# Substitutions in a nanobody designed against a DUF3800 domain-containing protein

The target is a DUF3800 domain-containing protein from Pseudonocardiaceae.

Target sequence: MFVDESERSGYLMAAVLIAPNALHSTRSLMRGLLLPGCRRVHFKTEKPARRKLIADKLACCDLVVNIYVARGKSEKVRSKLLPLLVDDAVGAGVTRLVLDSRDPVANGRDRLVIGTRTKAHDAGLVYEHIQSSSEPALWVSDALAWCHGAGSDWKRRITPITGTVVDLGQL

Starting nanobody, numbered sequentially rather than by an antibody scheme: EVQLVESGGGLVQAGESLRLSCAASGSTIRDYTAGWYRQPPGKQREGVAAIASDGSTGYAESVKGRFAISKANAKNTVYLQMNSLRPEDTAVYYCKVLRGFHVYWGQGTQVTVSS

A model of the two together, with the target as the first chain:
Amino acid sequence: MFVDESERSGYLMAAVLIAPNALHSTRSLMRGLLLPGCRRVHFKTEKPARRKLIADKLACCDLVVNIYVARGKSEKVRSKLLPLLVDDAVGAGVTRLVLDSRDPVANGRDRLVIGTRTKAHDAGLVYEHIQSSSEPALWVSDALAWCHGAGSDWKRRITPITGTVVDLGQL
Amino acid sequence: EVQLVESGGGLVQAGESLRLSCAASGSTIRDYTAGWYRQPPGKQREGVAAIASDGSTGYAESVKGRFAISKANAKNTVYLQMNSLRPEDTAVYYCKVLRGFHVYWGQGTQVTVSS
Repeated sequence: MFVDESERSGYLMAAVLIAPNALHSTRSLMRGLLLPGCRRVHFKTEKPARRKLIADKLACCDLVVNIYVARGKSEKVRSKLLPLLVDDAVGAGVTRLVLDSRDPVANGRDRLVIGTRTKAHDAGLVYEHIQSSSEPALWVSDALAWCHGAGSDWKRRITPITGTVVDLGQL
Repeated sequence: EVQLVESGGGLVQAGESLRLSCAASGSTIRDYTAGWYRQPPGKQREGVAAIASDGSTGYAESVKGRFAISKANAKNTVYLQMNSLRPEDTAVYYCKVLRGFHVYWGQGTQVTVSS
């Protein structure tokens, strides 16, 4: 599972589950979209035509995104969303959780929150923070977070792969 | 476990209409994303239409204005109304439902559009 965040219309976390047999092809798709001289696909800096192409290709992939959103102070909101995301991941049989790496203090807060999840501990959930330039599957989470946050046609394009939206409202 | 059964496929002439049905069982689909996909002969499966839990809909450009997705929660059923059918709409049509991280597919129904 691959997780990224967006702060456009509140605080949003996109959790992307990629089928094990689709992981290689999804990574290869994202690497194939990489422009010369770029280290990653950064969806919000792409031209609109490329964003539509990328979103449409991802909507056909064997993957699901769940959206976790609330309004409030970013780290307070994340501390409420992340437990729900982790528990849902464990309930879906996820064994490896990859988070987009932030600064060491922020990553430490994530480890404390995940450490409170008894079901994740008992299931032996492995989690890690990875720099997005090193993991093309995080570019997928980036793109889908952006599409949902942007709304309108962007949200509609990813509707086929959007499983659940969990909205906690104002925190 | 959600089970999906498609119906309403068949052979029709260009310009005619069909309505596909996807009956769900094992769970209510009220709060789930539902969609229709198609696989044309010798081609990859492609998205056709989707309806989110909030009722918002999305369509492939090739079917916009001709196809309409809807959901009848009381019947636990998803519909695809297909109007002004063209030979290029010939495909096996699949229903898909997302329940959180779980993906459910129907077995497919054949649609054949003759000129």

All structures and binding effects described here are computed by a model, not measured.

## 1. p.Gly58Asn

Gly58, in the binder's CDR2, only grazes target Arg156. With asparagine in its place, predicted binding is much stronger. Asn58 hydrogen-bonds to the backbone of target Arg156 and rests against Pro160, so it probably uses polar and nonpolar surface that glycine cannot reach. This variant becomes the parent, the design on which further substitutions are made.

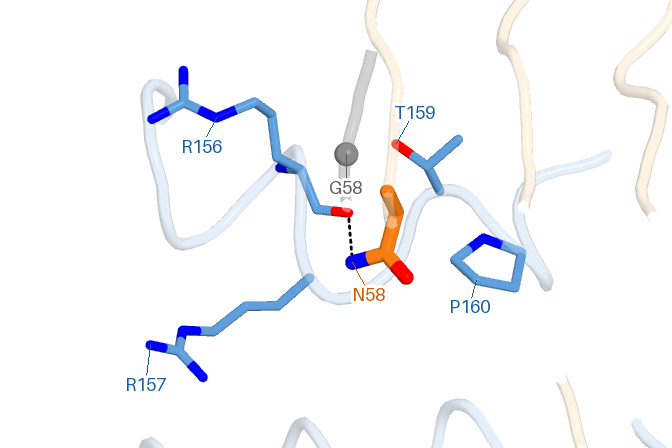
Binder p.Gly58Asn with target Arg156, Arg157, Thr159 and Pro160, showing the old residue in gray, the new in orange and the target in blue. Dashes in these pictures mark polar contacts in a single prediction; the text follows the consensus of the predictions, so the two can differ.

## 2. p.Phe101Val

Binder Phe101, in CDR3, lies against target Met1, Ala15, Leu17, Asn66, Asp88 and Ala92. The valine variant scores far below the parent, which is retained. The model cannot place it reliably on the target. A short, branched side chain is presumably unable to cover this largely hydrophobic patch as the ring does.

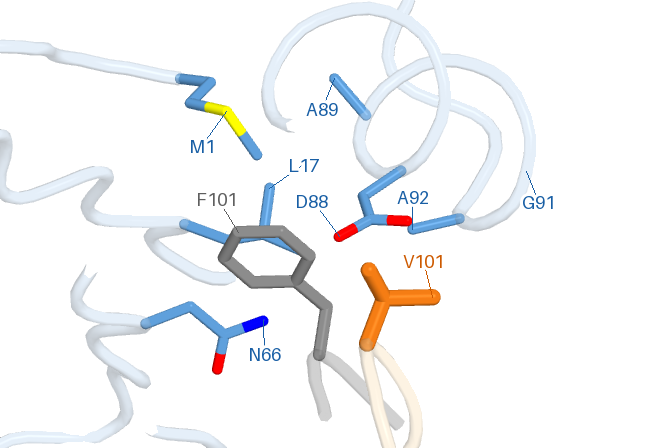
Binder p.Phe101Val, overlaid on the parent's pose, with target Met1, Leu17, Asn66, Asp88 and Ala92.

## 3. p.Ser56Ile

Ser56 of the binder's CDR2 contacts target Arg156. Isoleucine outperforms it in silico and is carried forward. Ile56 touches target Lys155 as well as Arg156. Both have long aliphatic stems beneath their charged tips, which likely suit a hydrophobic neighbor.

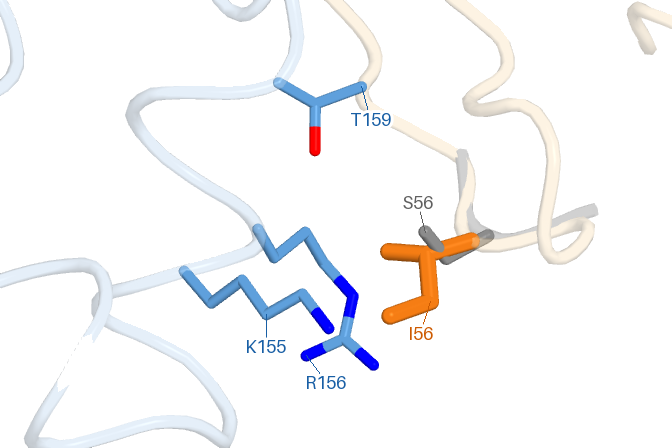
Binder p.Ser56Ile beside target Lys155, Arg156 and Thr159.

## 4. p.Asn58Ser and p.Gly100Lys

Binder Asn58 engages the target's Arg156 backbone and Pro160, while the backbone of CDR3 Gly100 hydrogen-bonds to target Thr164. Predicted affinity decreases when both are replaced, so the parent stays.

Ser58 keeps the hydrogen bond but loses Pro160. Lys100 contacts target Asp88 and Thr164 and forms a salt bridge with Asp88, but lacks the backbone bond. Binder Leu98 also gains contact with target Thr162. The losses seem to outweigh the gains, although the effects of the two substitutions cannot be separated.

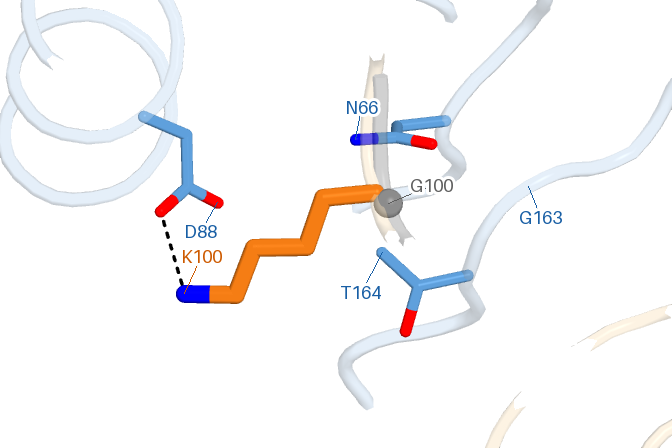
Binder p.Gly100Lys with target Asn66, Asp88, Gly163 and Thr164.

## 5. p.Ile56Glu and p.Thr57Asp

Binder Ile56 leans on target Lys155 and Arg156, and its neighbor Thr57 makes a backbone hydrogen bond to Arg156. The acidic pair comes out behind in the prediction and is dropped. Glu56 contacts Arg156 and forms a salt bridge with it but leaves Lys155, while Asp57 merely brushes Arg156. Charge pairing may not repay the lost packing and hydrogen bond, though either substitution could be responsible.

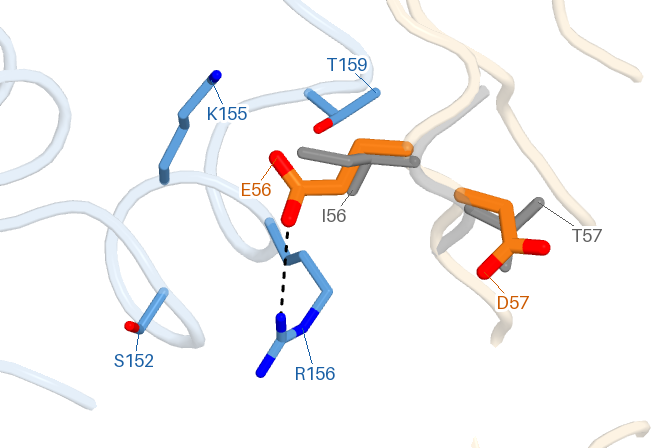
Binder p.Ile56Glu and p.Thr57Asp near target Ser152, Lys155, Arg156 and Thr159.

## 6. p.Tyr32Asp and p.Ile56Leu

Tyr32, in the binder's CDR1, has no persistent target contact, whereas Ile56 sits against target Lys155 and Arg156. This variant scores above the parent and replaces it. Asp32 likewise has no lasting partner, and Leu56 touches the same residues as isoleucine, so the contacts do not explain the gain. Leucine may fit better, or aspartate may complement the target's basic residues from a distance; neither can be credited alone.

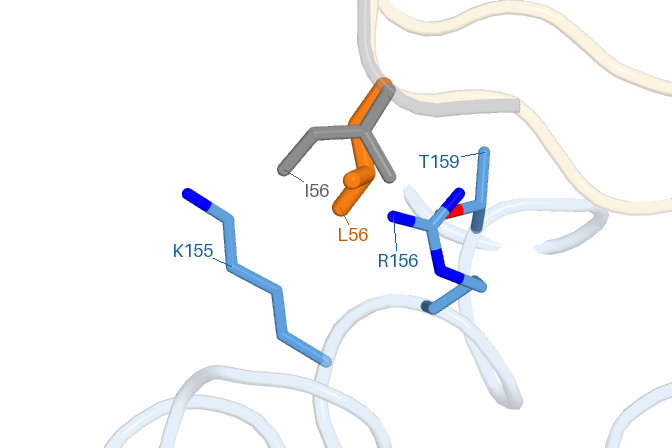
Binder p.Ile56Leu with target Lys155, Arg156 and Thr159.

## 7. p.Lys96Ile

Binder Lys96, in CDR3, makes only marginal contact with target Pro160 in the parent, although it hydrogen-bonds to that residue's backbone in the starting design. Predicted binding is much weaker with isoleucine, and lysine is kept.

Ile96 has no consistent target contact. Binder Leu98 loses target Val64 and Gly163, while binder Thr33 gains target Thr159. Lysine's long, amine-tipped side chain may help seat CDR3 in a way that a branched hydrophobic one cannot.

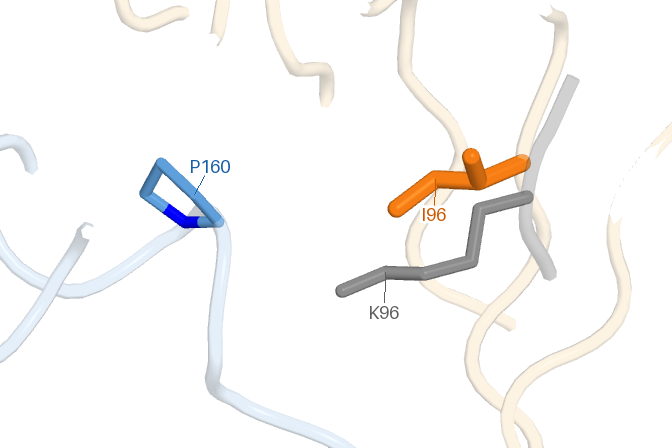
Binder p.Lys96Ile and target Pro160.

## 8. p.Gly100Ser

Binder Gly100 meets target Thr164 through a backbone hydrogen bond. Serine leaves predicted affinity essentially unchanged, and the parent stands. Ser100 preserves that bond and adds another to target Asn66, while binder Phe101 picks up target Val64. The new hydrogen bond may do little more than replace bonds to water.

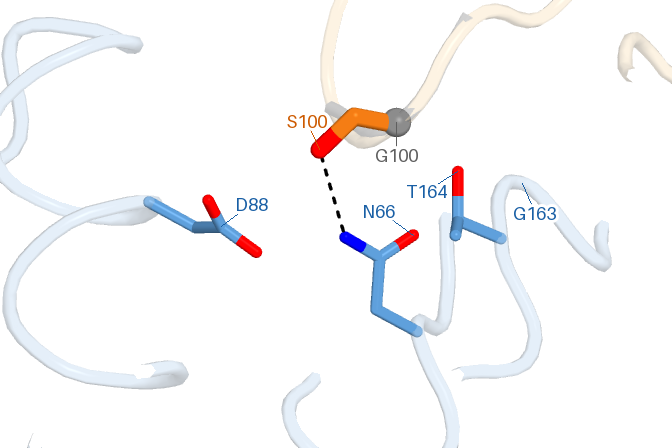
Binder p.Gly100Ser near target Asn66, Asp88, Gly163 and Thr164.

## 9. p.Phe101Tyr

This substitution adds a hydroxyl to the binder ring that contacts target Met1, Ala15, Leu17, Asn66, Asp88 and Ala92. The variant underperforms in silico by a wide margin and is not adopted.

Tyr101 hydrogen-bonds to target Tyr68 and keeps the ring's contacts except Ala15. Elsewhere, binder Asn58 gains packing against target Arg156, and binder Lys96 bonds to the target's Pro160 backbone. The likely cost lies in fitting a polar group into a snug, nonpolar site.

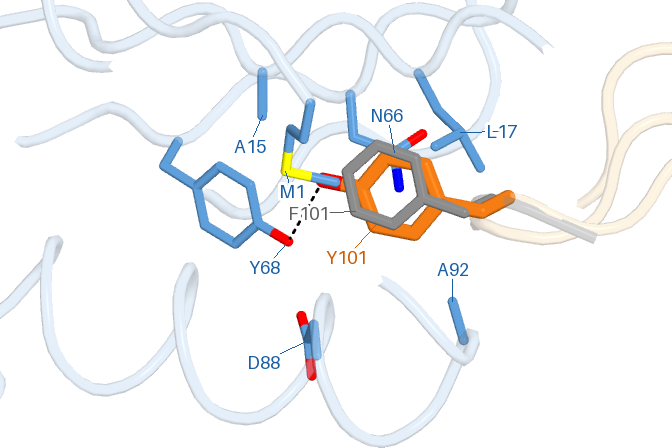
Binder p.Phe101Tyr among target Met1, Ala15, Leu17, Asn66, Tyr68, Asp88 and Ala92.

## 10. p.Thr57Trp

The backbone of binder Thr57 hydrogen-bonds to target Arg156. With tryptophan here, predicted binding is weaker, so threonine remains. Trp57 holds the same bond and also lies against Arg156, and binder Lys96 bonds to the backbone of target Pro160. These added contacts do not account for the decline; the bulky ring may suit the local CDR2 conformation less well.

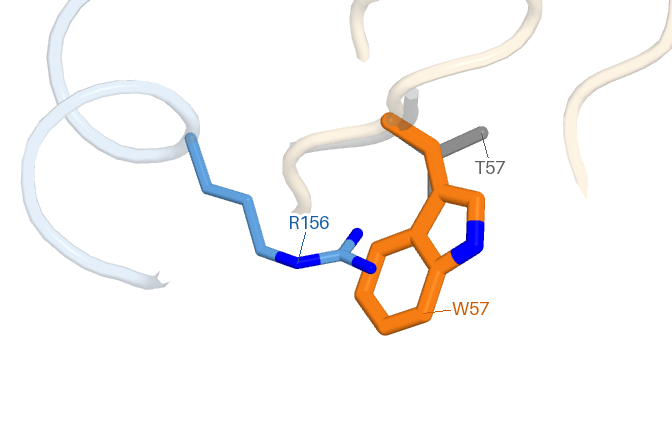
Binder p.Thr57Trp beside target Arg156.

## 11. p.Thr57Asp and p.Gly100Asp

Binder Thr57 and Gly100 make backbone hydrogen bonds to target Arg156 and Thr164, respectively. The double aspartate variant comes out far behind in the prediction, leaving the parent in place.

Both bonds persist, while Asp57 adds a salt bridge to Arg156 and Asp100 a further hydrogen bond to Thr164. Binder Thr33 gains target Thr159 and binder Lys96 bonds to the target's Pro160 backbone, but binder Leu98 loses target Val64. Stripping water from the carboxylates may be costly, and target Asp88 may repel Asp100. Neither substitution is tested alone.

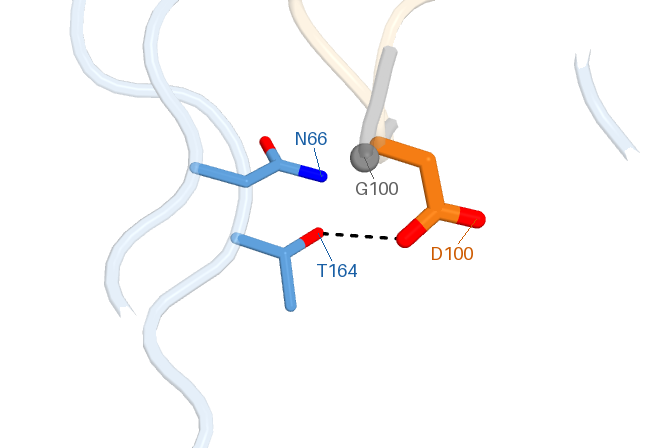
Binder p.Gly100Asp with target Asn66 and Thr164.

## 12. p.Phe101Leu

Binder Phe101 spans the target patch formed by Met1, Ala15, Leu17, Asn66, Asp88 and Ala92. Predicted affinity decreases sharply with leucine, and phenylalanine is retained. Leu101 keeps the other contacts but misses Ala15 and Asp88, and binder Leu98 loses target Gly163. Hydrophobicity alone appears insufficient without the ring's reach and flat shape.

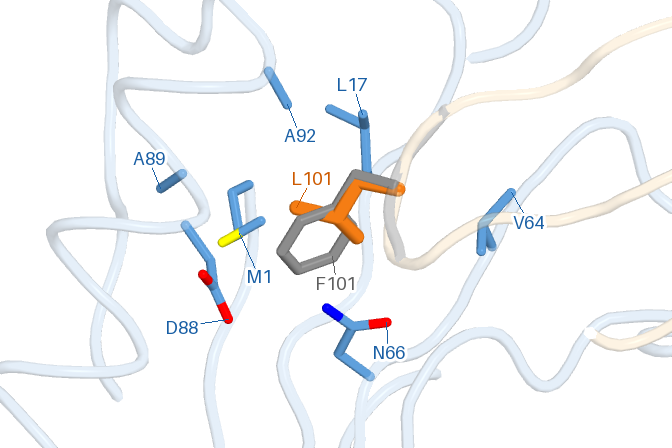
Binder p.Phe101Leu among target Met1, Leu17, Val64, Asn66, Asp88 and Ala92.

## 13. p.Thr33Ser

Thr33, in the binder's CDR1, hydrogen-bonds to the backbone of target Thr162. The serine variant scores below the parent and is set aside. Ser33 makes the same bond, and binder Lys96 gains one to the target's Pro160 backbone, so the contacts offer no clear explanation. Threonine's methyl group may help hold the hydroxyl in position.

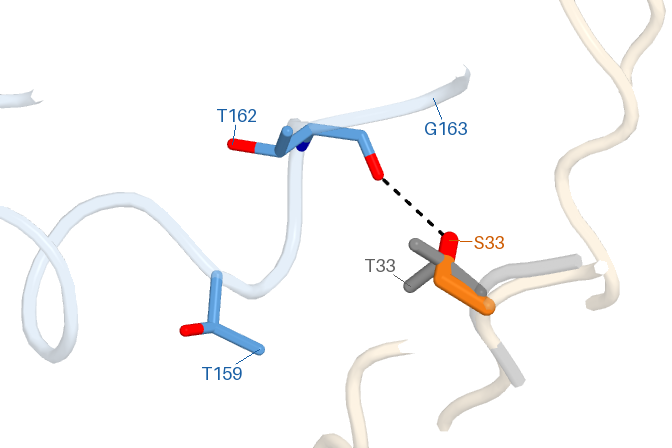
Binder p.Thr33Ser near target Thr159, Thr162 and Gly163.

## 14. p.Leu98Ile

Binder Leu98, in CDR3, nestles against target Val64, Ile161 and Gly163. Isoleucine comes out about level in the prediction, and leucine stays. Ile98 touches the same residues, and binder Lys96 bonds to the backbone of target Pro160. This site seems to accept either branching pattern at the same size and hydrophobicity.

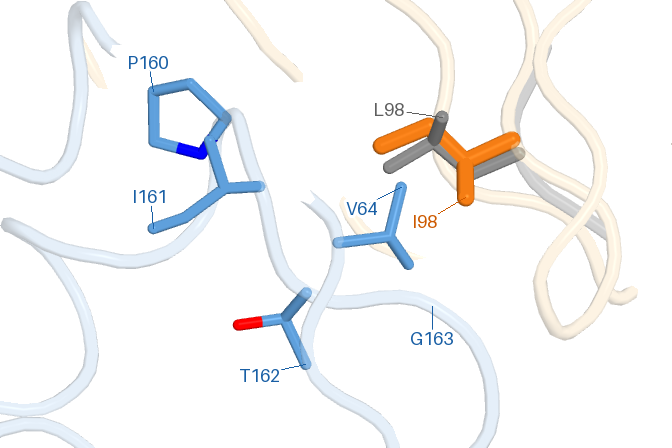
Binder p.Leu98Ile with target Val64 and Pro160 through Gly163.

## 15. p.Lys96Val

In the parent, binder Lys96 just skims target Pro160. The valine variant greatly underperforms in silico and is not carried forward. No reliable bound arrangement emerges, so its contacts cannot be assigned. As with isoleucine, a shorter nonpolar side chain may fail to support CDR3 or reach the target backbone.

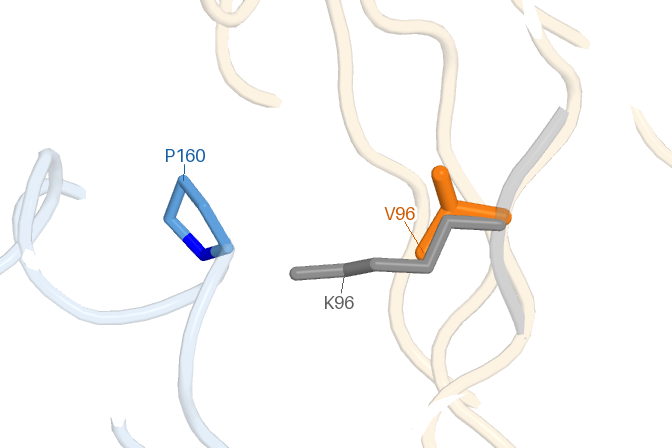
Binder p.Lys96Val, overlaid on the parent's pose, with target Pro160.

## Best design and target preferences

Variant 6 is the best design overall, with much stronger predicted binding than the starting nanobody and a confidently modelled interface. Relative to the start, it carries p.Tyr32Asp, p.Ser56Leu and p.Gly58Asn.

Final sequence: EVQLVESGGGLVQAGESLRLSCAASGSTIRDDTAGWYRQPPGKQREGVAAIASDGLTNYAESVKGRFAISKANAKNTVYLQMNSLRPEDTAVYYCKVLRGFHVYWGQGTQVTVSS

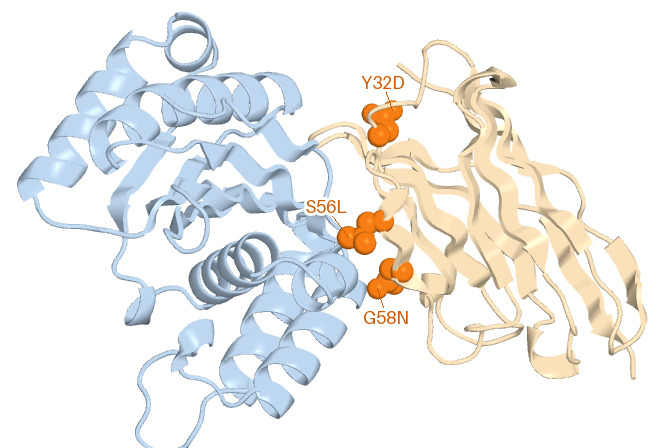
The final complex, with the target pale blue, the binder pale orange and side chains that differ from the start as orange spheres.

In the binder's CDR3, the predictions favor phenylalanine at 101, against the target patch around Met1, Ala15 and Leu17, and lysine at 96, despite its sparse contacts. Position 98 takes leucine or isoleucine against target Val64 and Ile161. Position 100 suits glycine or serine, with its backbone bonded to target Thr164.

Along the target stretch from Lys155 to Thr162, the predictions favor an aliphatic side chain at binder position 56, asparagine at 58, and threonine at 33 and 57. These combine nonpolar packing with hydrogen bonds involving the backbone. Binder Ala50 also rests on target Thr159 and Pro160, binder Asp54 forms a salt bridge with target Lys155, and binder His102 touches target Ala92, but these positions are untested.

The predictions most clearly disfavor smaller aliphatic residues or tyrosine at 101 and branched hydrophobic residues at 96. Tryptophan at 57 and serine at 33 also fare worse, as do the paired substitutions that put charges at 56, 57 or 100, even though each pair gains a salt bridge. As modelled, this target rewards close fit and backbone hydrogen bonding more than added charge pairs.